Biochemist: The target is an RNA-binding protein from Marinifilaceae, with this sequence: MRRSNTKKIDELIRQVLKENNLDGRLKEYELVNSWEKVIGKSVANATTEIYIRNRKLFVKVRSSVIRNELIMIREGLIRALNREAQANIIDDIVVR

The starting design is a 92-residue minibinder: MSLEEARKAALKALARFVIREYRALLRFLRSTGLSRRRQREQIREFFGLVMLMIKAIFRYFKRRSGEEDEFTEEDVYEAFREAISEVLREEQ

A model of the two together, with the target as the first chain:
Amino acid sequence: MRRSNTKKIDELIRQVLKENNLDGRLKEYELVNSWEKVIGKSVANATTEIYIRNRKLFVKVRSSVIRNELIMIREGLIRALNREAQANIIDDIVVR
Amino acid sequence: MSLEEARKAALKALARFVIREYRALLRFLRSTGLSRRRQREQIREFFGLVMLMIKAIFRYFKRRSGEEDEFTEEDVYEAFREAISEVLREEQ
């Protein structure tokens, strides 16, 4: 009974968020928050700007070496970040 | 479960979610080189999203309430604040 009611409430919340177009915004938020987990502490610490706009992740880093490394592994990063968000949130990463 | 009970349960579930996500946000911000201004912007955006979620819950239950279920948007915000306090006490 209690376990069944909890699942009904969780499903209700998911439905409400989806009906108000908030589920995607939440997953974008979760994707950005997973940055350090995916890229590691060193690159995360060098990151000075990170946000999503129009299905693109914009990232600014302090080091040209790090910037070049991110560009080279961009496709793998897209897959890893979307995997962490459990949804197809971004289709590109723009490194500045 | 009554409509009022379901509303309170939903707000408590949302409170647990918000607390967890806010803590994750703080861990993320500490790991980055974002400026204090950028960090404050991220926090502001997070709570903006939370407010939208609370409003969505209000609309969902208001649309389903009958004449006997009188409650306002402010009642929902207050119940959410109480749910936050309750969840935090359970963690001690």

How does it sit?

Structural biologist: Every structure and binding outcome here is computed, not measured. The binder's first two helices lie against a helical stretch of the target that includes Leu12, Leu22, Leu26 and Tyr29. The loop between them forms backbone hydrogen bonds around target Thr47, just before a strand.

Biochemist: What's the predicted verdict on mutating binder Leu34 to Ser, Met53 to Leu, Tyr60 to Ser and Phe61 to Met?

Structural biologist: Unfavorable: much weaker binding, with no reliable pose. Originally Leu34 rests on target Thr48, Met53 on target Leu17, and both aromatic rings on target Leu12. Losing nonpolar surface at both ends of the interface may be the cause.

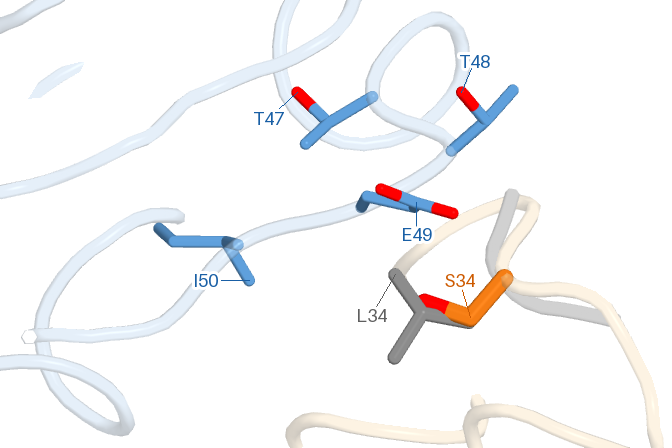
Binder Leu34 to Ser near target Thr47, Thr48 and Ile50, with the old side chain gray, the new one orange and target residues blue. These views use one predicted model apiece and draw its polar contacts as dashes; the text goes by what most predictions agree on, which may be fewer bonds.

Biochemist: Is modelled binding worse or better with Phe17 to Ala, Thr32 to Ser and Met53 to Leu?

Structural biologist: Far worse, and the binder's placement is uncertain. Phe17 covers target Leu26 in the starting design, while Thr32 only grazes the target. Alanine may leave a gap, but Leu53 appears in this design and the previous one, so it is also a suspect.

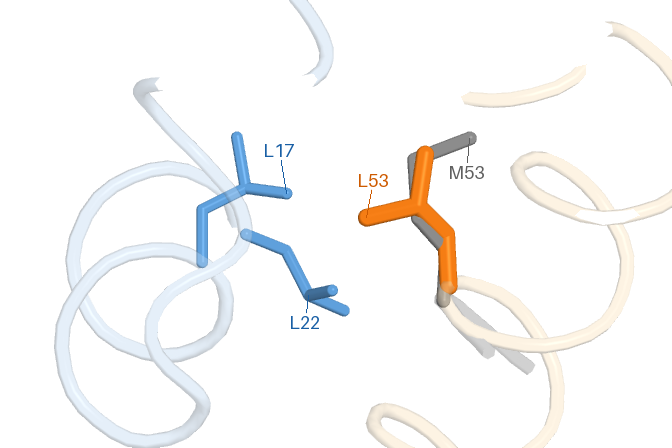
Binder Met53 to Leu beside target Leu17 and Leu22.

Biochemist: Does the design with Met1 to Phe, Leu25 to Ile, Ala56 to Arg and Tyr60 to Asp lose affinity?

Structural biologist: Yes, a large loss is predicted, with no convincing complex. The original residues touch target Asn5, Tyr29, Asn20 and the Leu12/Val16 patch, respectively. Arginine may crowd the space alanine fills, and short, charged aspartate would cover that nonpolar patch poorly.

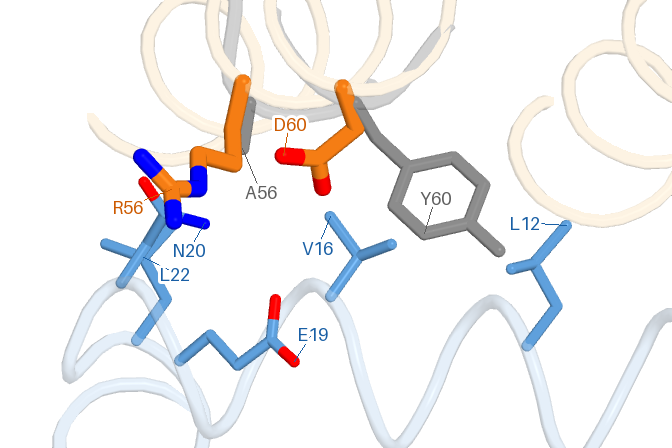
Binder Ala56 to Arg and Tyr60 to Asp, overlaid on the starting pose, near target Leu12, Val16 and Asn20.

Biochemist: Is the design with Ala6 to Glu and Gln42 to Arg predicted to bind more strongly?

Structural biologist: Yes, it appears to, and it becomes the current lead. Gln42 hydrogen-bonds to the backbone of target Ile50; Arg42 instead lies against target Tyr29 and Val32, bonding to the Tyr29 backbone and to Asn33. Glu6 reaches target Leu12, whereas alanine only brushes Ile9. Longer reach plausibly helps, though neither mutation is tested alone.

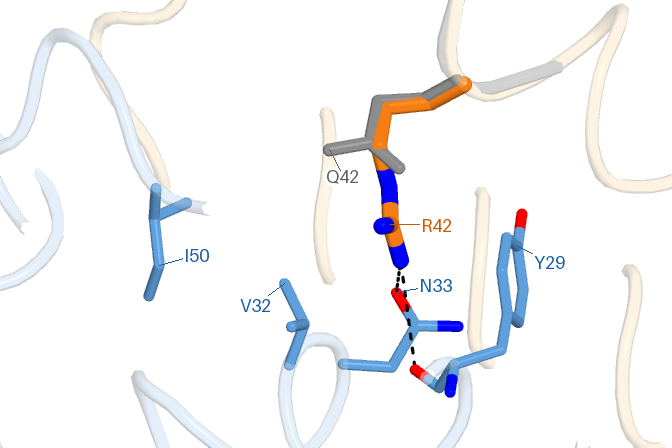
Binder Gln42 to Arg among target Tyr29, Val32, Asn33 and Ile50.

Biochemist: Would you keep or drop a design adding Phe17 to Leu, Phe28 to Leu and Ser31 to Ala?

Structural biologist: Keep it; predicted binding improves, so all three join the current lead. Binder Leu17 still meets target Leu26, Leu28 retains target Val32 and Asn33 while giving up Ile50, and Ala31 preserves serine's contacts with target Glu36 and Asn45. Binder Ala24 now touches target Asn33, and Leu49 reaches target Leu22. Smaller side chains may let the helices settle better.

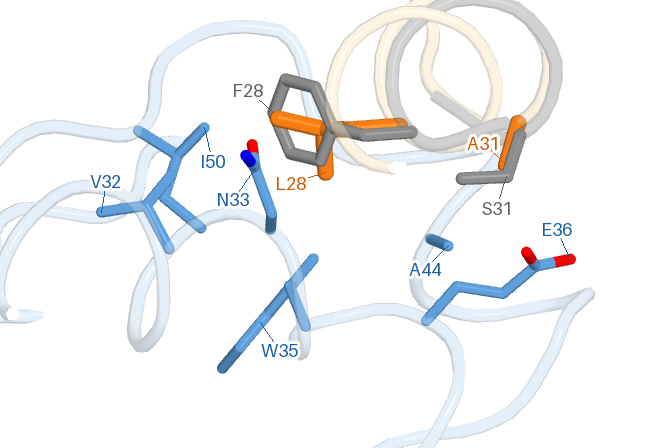
Binder Phe28 to Leu and Ser31 to Ala near target Val32, Asn33, Glu36 and Ile50.

Biochemist: Assume Glu6 to Pro, Arg20 to Lys, Leu28 to Arg and Ala56 to Gly are introduced. Is binding predicted to drop?

Structural biologist: Yes, steeply, and no dependable pose emerges. In the current lead, Glu6 touches target Leu12 and Ala56 touches target Asn20. Both sit in helices, which proline and glycine tend to destabilize. Arg28 would also put charge beside target Val32.

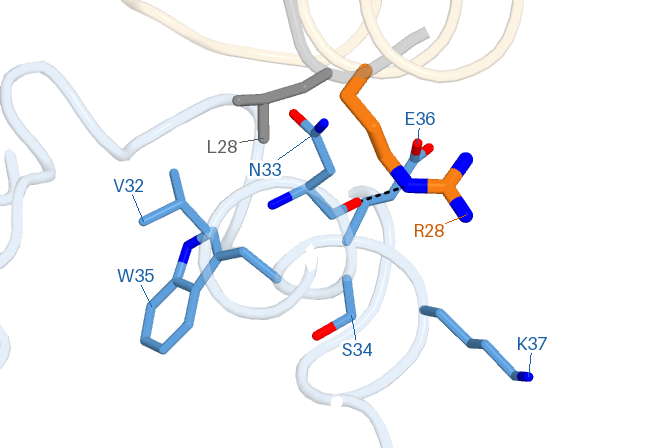
Binder Leu28 to Arg near target Val32, Asn33 and Glu36.

Biochemist: What's the verdict on Ala10 to Phe, Leu34 to Ser, Leu49 to Tyr and Leu52 to Ile?

Structural biologist: Unfavorable: much weaker predicted binding, without a trustworthy pose. Leu49 nestles among target Leu22, Arg25, Leu26 and Tyr29, where tyrosine may be too bulky. Serine would also shrink the loop's contact with target Thr48, but these effects can't be separated.

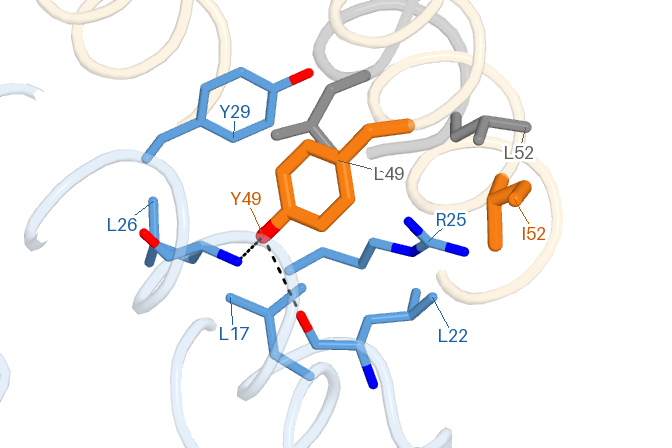
Binder Leu49 to Tyr and Leu52 to Ile near target Leu22, Arg25, Leu26 and Tyr29.

Biochemist: Is binding worse or better with Leu52 to Asp, Tyr60 to Glu and Ile84 to Val?

Structural biologist: Neither; the prediction is about the same, and the current lead stays. Asp52 keeps leucine's contact with target Leu22 and adds a salt bridge to target Arg25. Glu60 retains target Val16 but loses Leu12 and approaches the target's negative Glu19. Gain and cost may cancel. Position 84 makes no consistent contact.

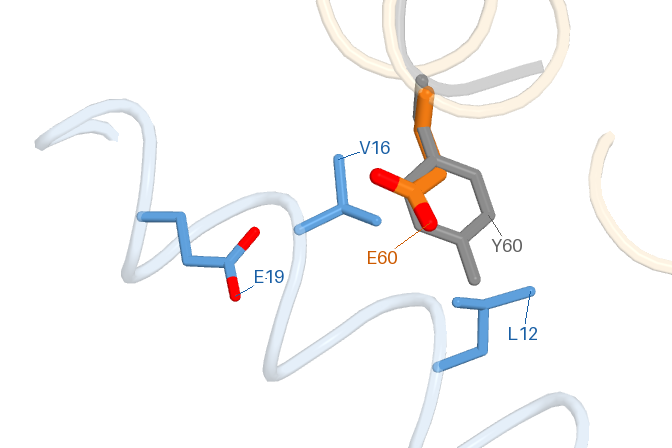
Binder Tyr60 to Glu beside target Leu12, Val16 and Glu19.

Biochemist: Do Ala9 to Gly, Glu21 to Met, Ala31 to Met and Tyr60 to Lys cost affinity?

Structural biologist: No, predicted affinity is roughly preserved, leaving the current lead in place. Lys60 keeps tyrosine's contacts and pairs with target Glu19. Met21 trades an unfavorable approach to target Glu30 for contact with Leu26 and Tyr29, and Met31 adds target Lys41. Perhaps offsetting this, Gly9 nearly loses target Ile9, and Leu28 loses target Val32.

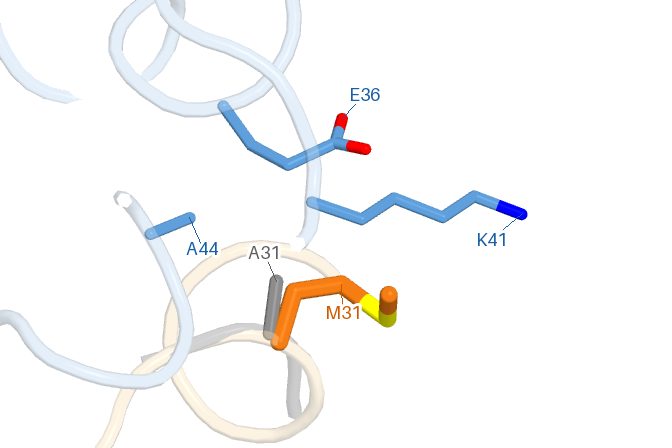
Binder Ala31 to Met near target Glu36, Lys41 and Ala44.

Biochemist: Is stronger binding predicted with Ala9 to Asn, Glu21 to Ala, Leu25 to Arg and Leu34 to Lys?

Structural biologist: No, it appears far weaker. Asn9 and Lys34 still touch target Ile9 and Thr48, and Ala21 and Arg25 both hydrogen-bond to target Asn33. However, binder Glu6, Leu17 and Leu28 lose their respective contacts with target Leu12, Leu26 and Asn33. The new bonds seem not to repay the disturbed packing.

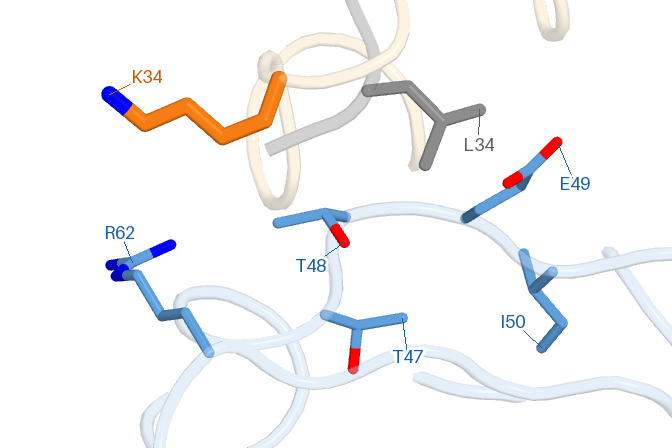
Binder Leu34 to Lys near target Thr48, Glu49 and Arg62.

Biochemist: Would you keep or drop Leu34 to Tyr with Ala56 to Val?

Structural biologist: Drop it; modelled binding suffers. Tyr34 extends beyond target Thr48 to Glu49 and Ile50, and Val56 beyond target Asn20 to Val16 and Leu22. Yet binder Leu49 loses target Leu22, and Arg59 loses its hydrogen bond to target Asn20. The added bulk may displace its neighbors.

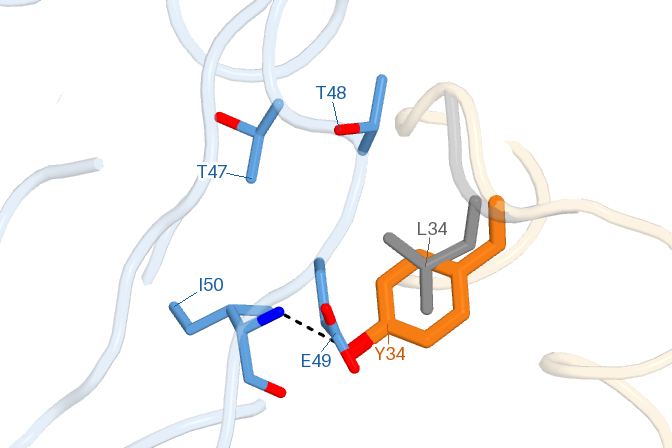
Binder Leu34 to Tyr beside target Thr48, Glu49 and Ile50.

Biochemist: Suppose Glu21 to Thr, Glu45 to Gly, Leu52 to Asp and Ser65 to Ala go in. Does binding drop?

Structural biologist: No, it's predicted to rise, and all four enter the current lead. Thr21 removes a negative charge near target Glu30 and makes a backbone hydrogen bond with target Asn33. Asp52 again pairs with target Arg25 while touching Leu22. Position 45 only skims target Tyr29 before and after, and position 65 has no lasting contact. Better charge matching is a plausible reason, though no mutation earns sole credit.

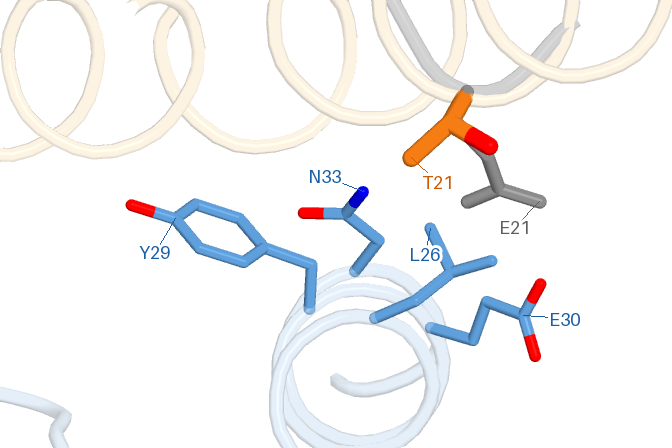
Binder Glu21 to Thr near target Tyr29, Glu30 and Asn33.

Biochemist: What's the verdict on Arg38 to Lys and Arg42 to Lys?

Structural biologist: Indifferent: no real change in predicted binding, so the arginines stay. Lys38 touches target Glu49 without arginine's salt bridge. Lys42 keeps the hydrogen bonds Arg42 now makes with target Tyr29 and Ile50, shifting its packing from Val32 to Ile50. Either long, positive side chain seems to serve.

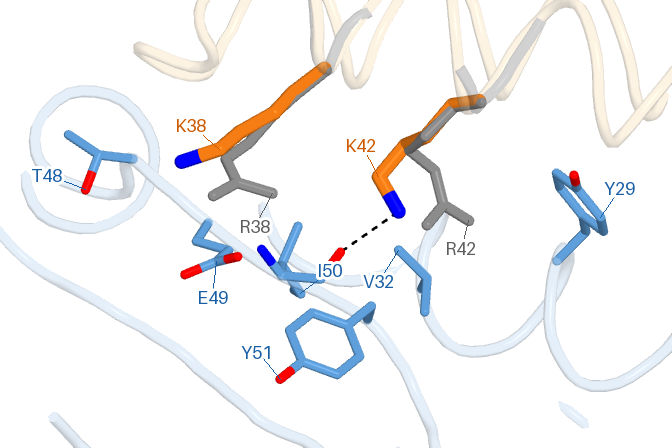
Binder Arg38 to Lys and Arg42 to Lys near target Tyr29, Val32, Glu49 and Ile50.

Biochemist: Is computed binding worse or better with Ala24 to Gly, Leu28 to Trp and Phe46 to Asn?

Structural biologist: Much worse. Gly24 loses target Asn33, Trp28 moves from target Val32 and Asn33 to Trp35, Glu36 and Ile50, and Asn46 touches target Tyr29 without the earlier backbone hydrogen bond. Binder Gly33 also loses its bond to target Thr47, suggesting that the large ring may pry the loop away.

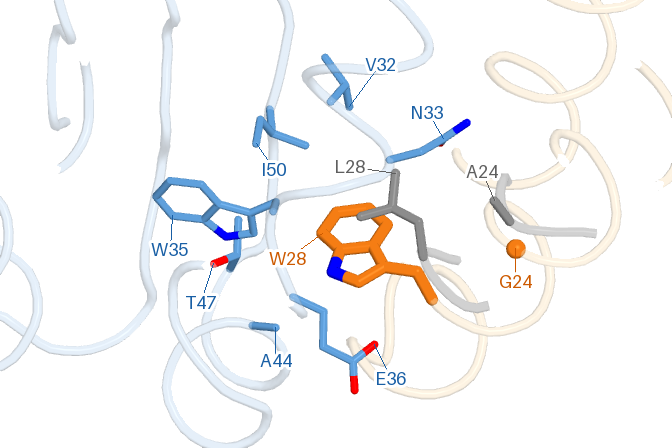
Binder Leu28 to Trp and Ala24 to Gly near target Val32, Asn33, Trp35 and Glu36.

Biochemist: Is affinity lost with Leu28 to Arg, Leu49 to Phe, Met53 to Phe and Phe61 to Met?

Structural biologist: Yes, the predicted loss is large. Met61 gives up target Leu12, and binder Thr21 and Arg42 lose backbone hydrogen bonds. Still, the other mutated positions keep their partners, with Arg28 adding a hydrogen bond to target Asn33 and Phe53 reaching target Val16. The contacts don't fully explain so large a drop.

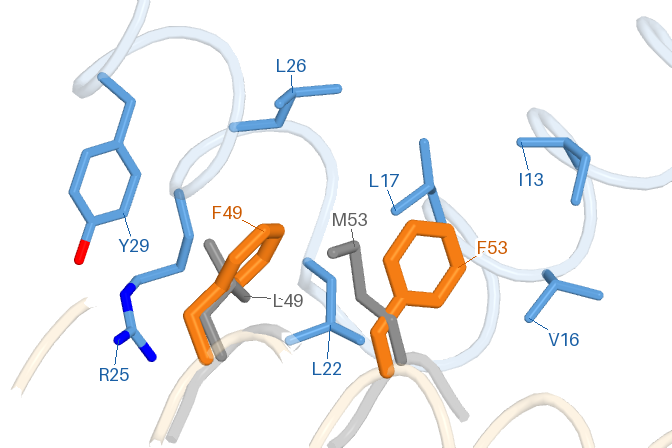
Binder Leu49 to Phe and Met53 to Phe near target Val16, Leu17, Leu22 and Tyr29.

Biochemist: Is the design with Glu6 to Ala, Leu28 to Phe and Arg42 to Leu predicted to bind more strongly?

Structural biologist: No, it appears to bind far more weakly, and its pose is unresolved. Ala6 and Phe28 both occur in the starting design, so suspicion falls on Leu42, whose side chain cannot replace arginine's hydrogen bond to the backbone of target Ile50. That remains an inference.

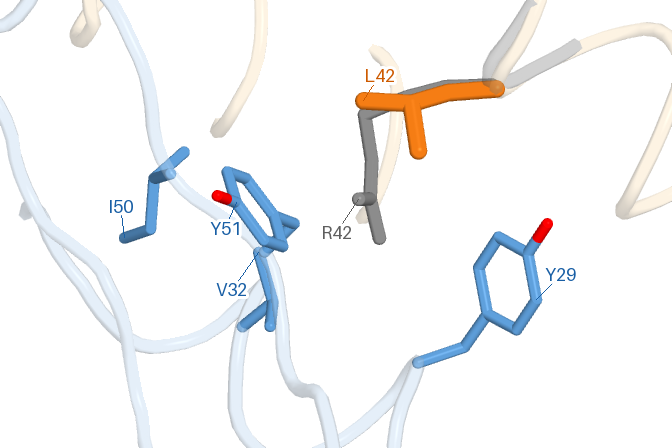
Binder Arg42 to Leu, overlaid on the current lead's pose, near target Tyr29, Val32 and Ile50.

Biochemist: Which design is best overall?

Structural biologist: The one carrying Glu6, Leu17, Thr21, Leu28, Ala31, Arg42, Gly45, Asp52 and Ala65. It is predicted to bind far better than the start, with a confidently modelled interface. Its sequence is: MSLEEERKAALKALARLVIRTYRALLRLLRATGLSRRRQRERIRGFFGLVMDMIKAIFRYFKRRAGEEDEFTEEDVYEAFREAISEVLREEQ

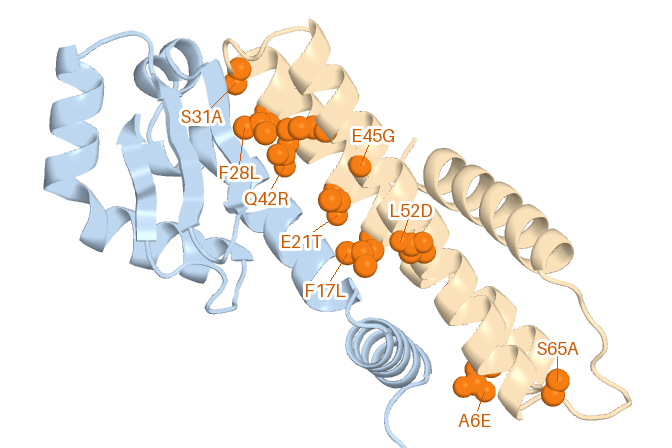
The whole final complex, with the target pale blue, the binder pale orange and side chains that differ from the start as orange spheres.

Biochemist: What does this target want from a binder?

Structural biologist: The predictions favor a snug nonpolar face: binder Leu17 on target Leu26, Leu28 on target Val32, Leu49 and Met53 around target Leu22, Phe46 on target Tyr29, and Phe61 on target Leu12. Small alanines suit binder positions 24 and 56, while Gly33 and Leu34 hold the loop against target Thr47 and Thr48.

Around that face, they favor arginine or lysine at binder position 42, aspartate at 52 facing target Arg25, and neutral threonine at 21. Position 60 seems to accept tyrosine or a long charged side chain that still reaches target Val16.

Because mutations come in groups, the cautions are tentative. The predictions argue against replacing binder Leu34, enlarging positions 28, 49 or 56, shortening 60 to serine or aspartate, and making 42 nonpolar.